The starting design was a 65-residue, three-helix minibinder set against a peptidyl-prolyl cis-trans isomerase from Thermoprotei.

Target: MKVRYVLSRNQIAVVEYSIYVKDTGELVDTTSEAEAKLNRKYVEGGIYEPEVVVIGEGRFFQGFEEALMSCKEGGEVEVEVPPEKAFGPRDPSKVRTFPRRLFERQNVRLEVGREVRINGEVGKILAIEGGRVVVDFNHPLAGKTLKLKLRVIKVVRDPAEAVRYLVKRRLRGVKPEDIAVKVDLASRQATVEVPKMFRVSREIQYLKSLAAYDILKYVEGVSEVVFIDRFTRDEVEGGG

Starting binder: MVLRLVRRALRLFEEALASGRMGQSREDILEYIYREVSKVGNISRGMKKDLAEVIDLEDRRERRR

This is the structural model for those sequences.
Amino acid sequence: MKVRYVLSRNQIAVVEYSIYVKDTGELVDTTSEAEAKLNRKYVEGGIYEPEVVVIGEGRFFQGFEEALMSCKEGGEVEVEVPPEKAFGPRDPSKVRTFPRRLFERQNVRLEVGREVRINGEVGKILAIEGGRVVVDFNHPLAGKTLKLKLRVIKVVRDPAEAVRYLVKRRLRGVKPEDIAVKVDLASRQATVEVPKMFRVSREIQYLKSLAAYDILKYVEGVSEVVFIDRFTRDEVEGGG
Amino acid sequence: MVLRLVRRALRLFEEALASGRMGQSREDILEYIYREVSKVGNISRGMKKDLAEVIDLEDRRERRR
């Protein structure tokens, strides 16, 4: 007797996914280091790890959200996502033609497929036709049907674990267990201590703020978030 | 690591504000930032959203001054 388990809004899921362009098989994005390597898309020093997704948050395209909501904990799904549920249709008005000499004056090597920047917009050269260069300013995935492979590793239900994963997703590359979390439901307070390499910088304050906002929005029973920076005597050495 | 990517994104945002205001939309600036940051590390779809949100916080902070 198994309960079919449908994910709902504001639930937190830890997921693995890979996204491909259906027509070409080109890998667009993946949480898997191995998949990136197999597709010759691996970036040395890159961060490959499960993604933390809040259902209904809108951080991923519609087809991703629908696929995720149709999947049960521990389950997986493979779907095709049409452009209207992904990155939309191509806009023909975003394909523009420029004089070839515009690029030559800037010492830009003209090659079909090369990215160029014109008046602050980034586009891709589609064609070079004598004295004209045709540039496409559409989103690279506009008009593409995507193939999405998605697996739900776990659904996070415990308030302290929810806090942990919402902080973790902002501190990419940090293991969840390296984030110390305590939730006191009586005081409605979440206390978080991040690894010491994240204690001092403007950048971490932005990430802490975003995590705090997420916690206050999505973790029922928490109305206050406290981040702790711990400094010890060993770090203030009298001599070397 | 993630702090290095965020730092680079914020620097690029400041440069875009200082140098180019004509014809640039927020989307164009963000796309430029994503491309430049991806040269020093792989950025996932979730990370792009993180960077955009950090940029929004910085933008709001600057407007309050």

Helix 1 lay along the target's F198, E203 and L207, and helix 2 reached its E115 and R117. Helix 3 ran past the target's R59, R170 and R172 to Y206. All structures and binding effects here are computed estimates that experiments would have to confirm.

## Step 1: positions 7 and 14

The first mutations were R to E at position 7 and E to L at position 14, where the old residues formed salt bridges with the target's E203 and R202, respectively. The pair scored far below the incumbent, the best design so far, and no reliable binding pose emerged. Lost charge pairing, with possible repulsion from E203, may explain this.

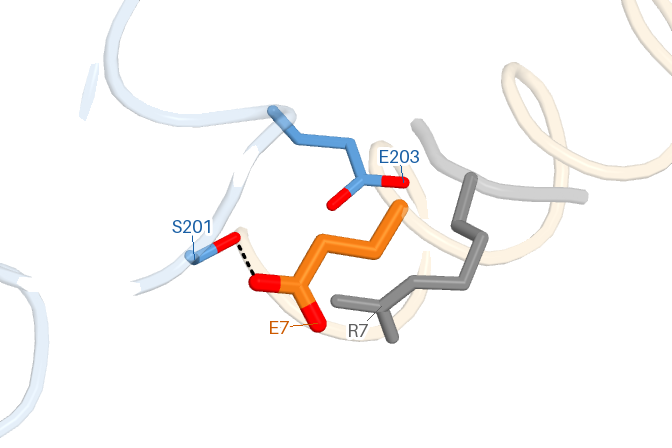
R to E at position 7 near the target's S201 and E203, with the old side chain gray, the new one orange and target residues blue. Each close-up shows one of several predicted models, with close polar atoms joined by dashes; the text follows the consensus of the predictions, so the two can differ.

## Step 2: positions 42 and 47

Next came N to K at position 42, in a loop touching the target's V43, G46 and Y48, and M to Q at position 47, which rested on the target's R172. Together they were computed to be strongly unfavorable. The binder's placement became uncertain, and neither mutation could be singled out.

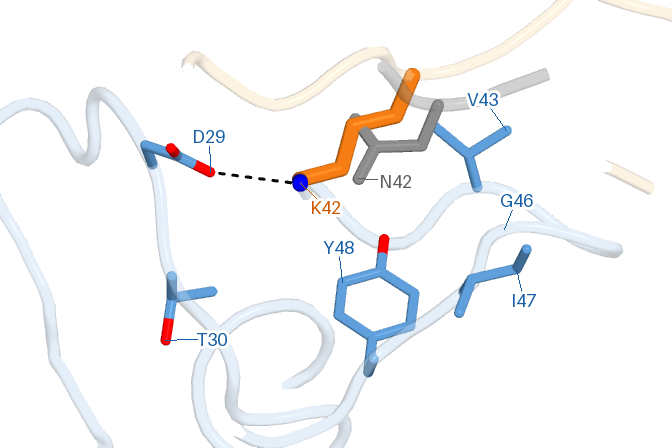
N to K at position 42, with the target's D29, V43, G46 and Y48.

## Step 3: position 2

V to T at position 2 altered a side chain nestled against the target's L171, R172 and F198. It scored far below the incumbent, leaving no dependable pose. Threonine is about valine's size but swaps a methyl for a hydroxyl, so this site probably needs a nonpolar surface.

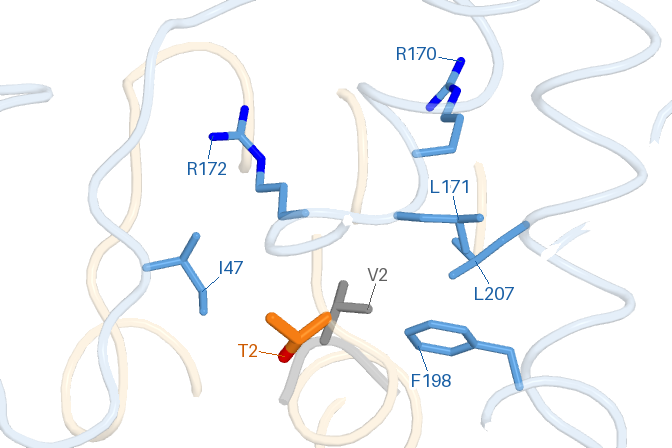
V to T at position 2, among the target's L171, R172 and F198.

## Step 4: positions 28 and 42

D to V at position 28 removed a negative charge near the target's E121. With it came N to K at position 42, beside the target's V43, G46 and Y48. The combination was computed to be unfavorable. V28 only grazed the target's G120, while K42 bridged to the target's D29 but lost its G46 contact. Better-looking charge pairing was not enough.

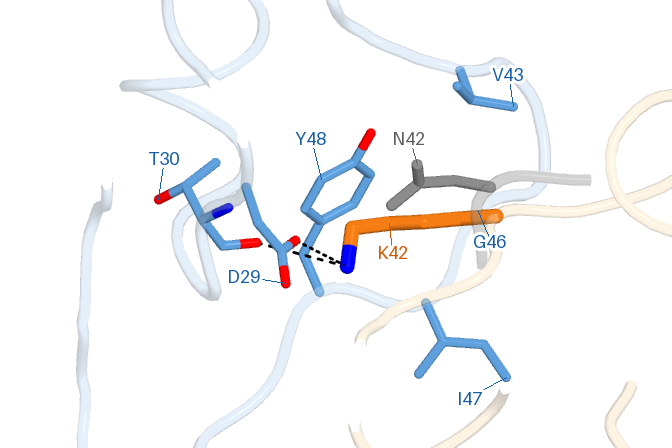
N to K at position 42, near the target's D29, V43 and Y48.

## Step 5: positions 3 and 22

L to M at position 3, against the target's F198, E203 and I204, accompanied M to H at position 22, which had no lasting target contact. This design scored below the incumbent. M3 kept leucine's partners and added the target's L207, while H22 stayed clear, so the contacts do not explain the loss.

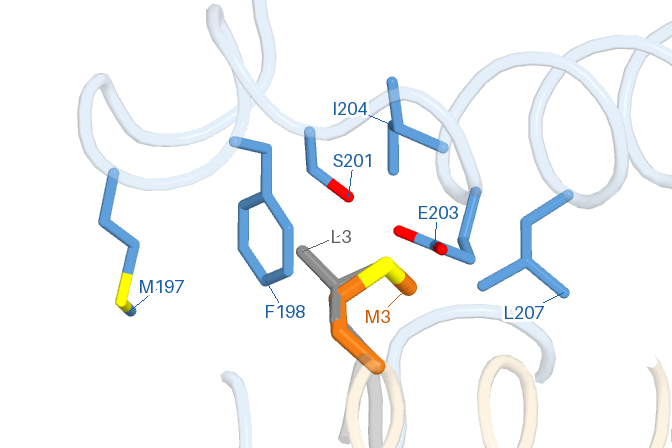
L to M at position 3, with the target's F198, E203, I204 and L207.

## Step 6: position 42

N to H at position 42 revisited the residue lying against the target's V43, G46 and Y48. The mutation was computed to be roughly neutral, and the incumbent stayed. Histidine still met V43 and Y48, suggesting that a compact polar ring could stand in here.

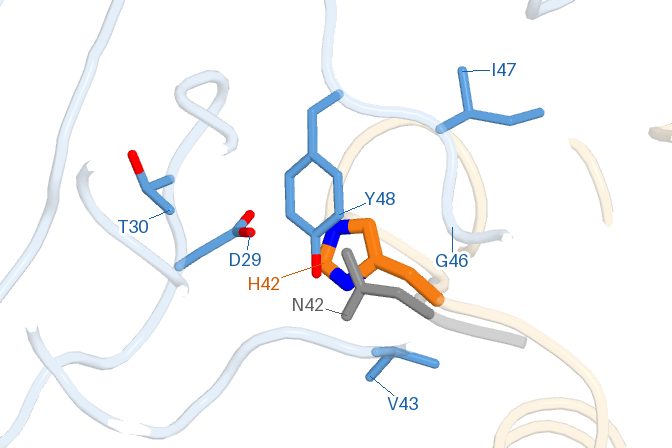
N to H at position 42, beside the target's V43, G46 and Y48.

## Step 7: positions 53 and 58

E to Q at position 53 changed a residue that bridged to the target's R59 and R170. E to I at position 58 changed one that bridged to its R202 and hydrogen-bonded to Y206. The result scored far below the incumbent, without a trustworthy pose. Neutralizing both acids beside an arginine-rich surface was a likely cause.

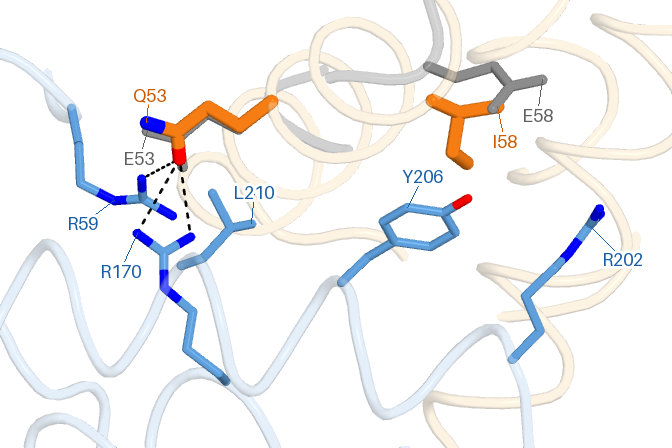
E to Q at position 53 and E to I at position 58, with the target's R59, R170, R202 and Y206.

## Step 8: position 41

G to S at position 41 added a side chain to a loop residue that just brushed the target's V43. This was computed to be favorable, and the design became the incumbent. S41 lightly touched the target's V43, G46 and I47, and the binder's N42 now hydrogen-bonded to the I47 backbone. Serine, being less flexible than glycine, may have steadied the loop.

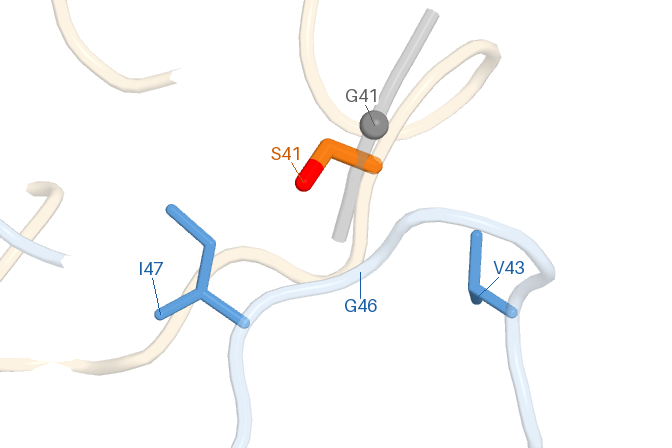
G to S at position 41, near the target's V43, G46 and I47.

## Step 9: positions 3 and 10

Helix 1 received L to I at position 3, against the target's F198, E203 and I204, and L to M at position 10, against its Y206. The pair proved strongly unfavorable in the computation, and the pose was unresolved. Both replacements were hydrophobic, so side-chain shape may have mattered at one or both sites.

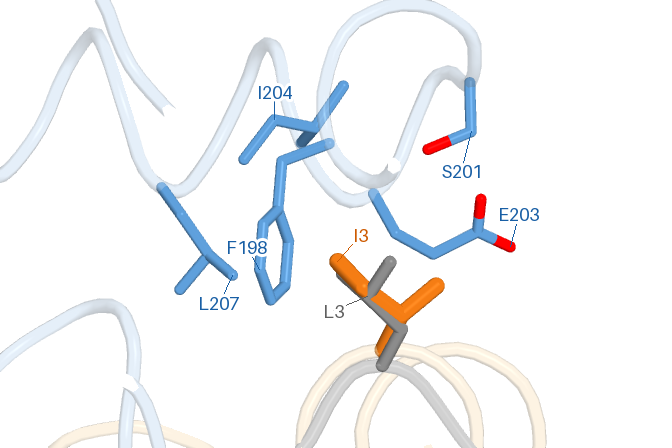
L to I at position 3, with the target's F198, E203 and I204.

## Step 10: position 42

N to R at position 42 replaced the residue that touched the target's V43, G46 and Y48 and hydrogen-bonded to its I47 backbone. It scored far below the incumbent. Arginine merely skimmed the target's D29, V43 and Y48, and the binder's R45 lost its backbone hydrogen bond to D29. Given the lysine and histidine results, long, positive side chains seemed to fit poorly here.

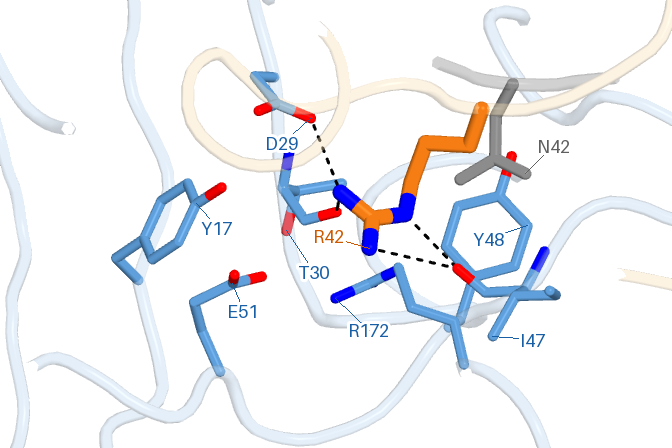
N to R at position 42, near the target's D29, I47 and Y48.

## Step 11: positions 46 and 58

G to D at position 46, whose backbone hydrogen-bonded to the target's R59 and R172, was combined with E to W at position 58, which hydrogen-bonded to its Y206. The computed effect was strongly unfavorable, with no credible pose. Either larger residue could have crowded the interface.

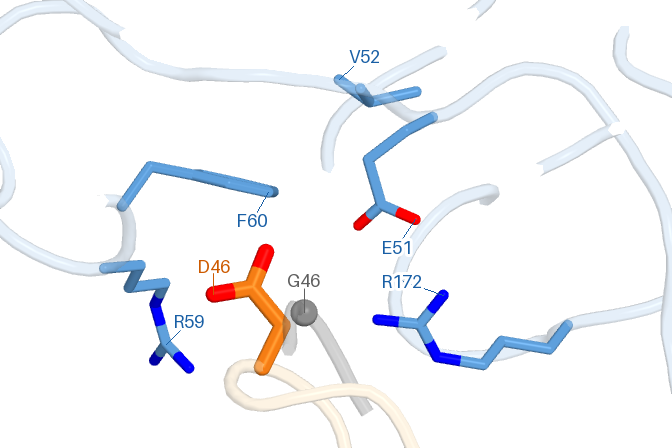
G to D at position 46, with the target's R59, F60 and R172.

## Step 12: position 24

Q to M at position 24 changed a loop residue resting on the target's G120. The mutant scored below the incumbent. Methionine hardly reached G120, and the binder's D28 lost its packing against the target's E121, although its V2 regained contact with F198. This edge of the interface may have loosened.

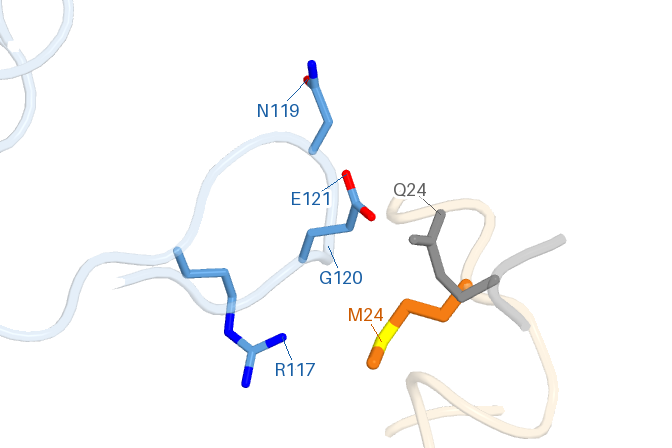
Q to M at position 24, near the target's G120 and E121.

## Step 13: position 1

M to E at position 1 replaced a terminal residue in faint contact with the target's M197. The mutation was computed to be unfavorable. E1 lay against the target's I47 instead, and the binder's V2 again reached F198. Those gains do not explain the drop, though a charge may sit poorly beside nonpolar I47.

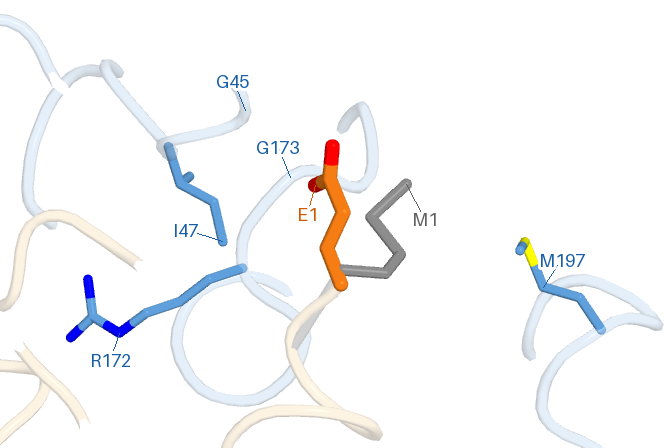
M to E at position 1, with the target's I47 and M197.

## Step 14: positions 35 and 53

R to Y at position 35 and E to F at position 53 put aromatic rings where salt bridges had been, the former to the target's E115 and the latter to its R59 and R170. The design scored far below the incumbent and could not be placed reliably. Neither ring could supply the lost charge, which plausibly contributed.

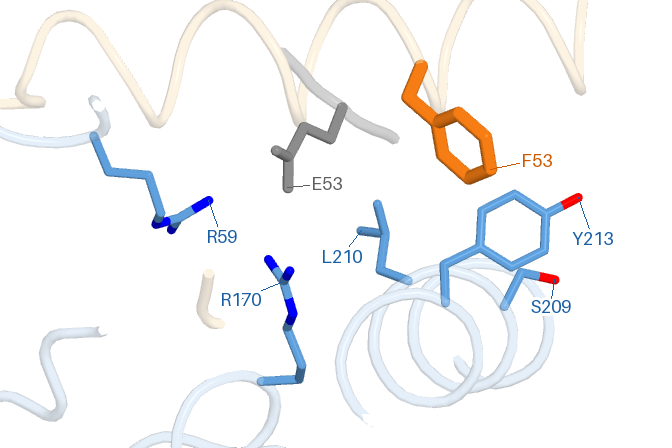
E to F at position 53, near the target's R59, R170 and L210.

## Step 15: positions 3 and 46

L to I at position 3, against the target's F198, E203 and I204, returned with G to N at position 46, backbone-bonded to the target's R59 and R172. This pairing was computed to be strongly unfavorable, and no convincing pose remained. Position 46 may lack room for a side chain, but the isoleucine, shared with step 9, was equally suspect.

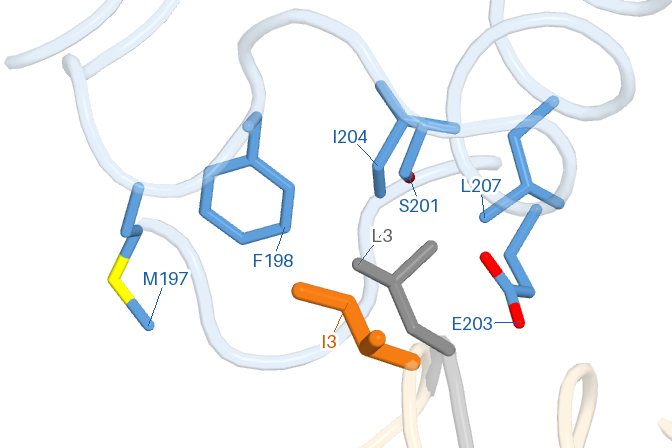
L to I at position 3, among the target's F198, E203, I204 and L207.

## Step 16: positions 18 and 45

A to R at position 18, which had no persistent target contact, came with R to L at position 45. R45 touched the target's F60 and F87, and hydrogen-bonded to its D29 and to the backbone of its R59. The pair scored above the incumbent and replaced it. R18 stayed off the interface, while L45 kept the backbone bond to D29 and settled against D29, F60 and F61. Leucine may suit this aromatic patch better, but neither mutation was tested alone.

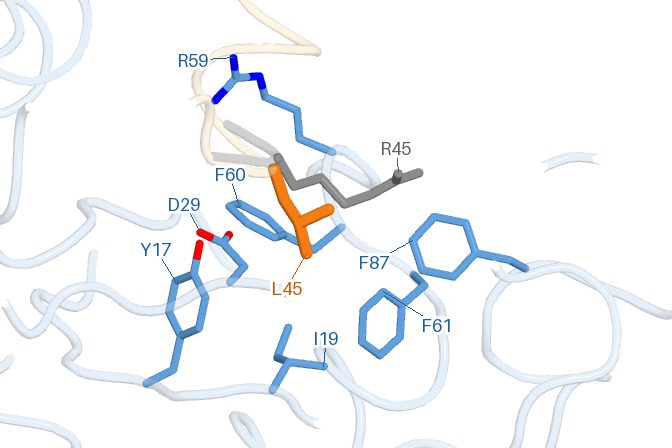
R to L at position 45, with the target's D29, F60, F61 and F87.

## What the target wants

The best design carried G to S at position 41, A to R at position 18 and R to L at position 45. It scored far above the start, with a confidently predicted interface.

Final binder: MVLRLVRRALRLFEEALRSGRMGQSREDILEYIYREVSKVSNISLGMKKDLAEVIDLEDRRERRR

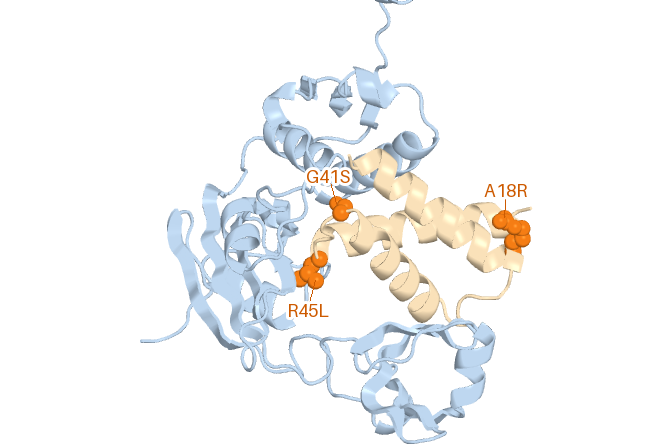
The final complex, with the target pale blue, the binder pale orange and side chains that differ from the start as orange spheres.

The predictions favor nonpolar binder residues V2 and L3 against the target's surface from L171 to F198 and L207, with L10 on Y206 and L45 beside F60 and F61. They favor matched charges, with the binder's D50 and E53 facing the target's arginine cluster, R7 facing E203 and R35 facing E115. They also favor serine at binder position 41, a compact polar residue at 42, and keeping M1, Q24, G46 and E58. Much of this rests on paired mutations, and D50 was never varied.

The clearest things to avoid, in these predictions, are a hydroxyl at binder position 2 and arginine at 42. Designs that removed salt bridges to those target arginines and glutamates at positions 7, 35 or 53, reshaped L3 or added a side chain at 46 also scored poorly.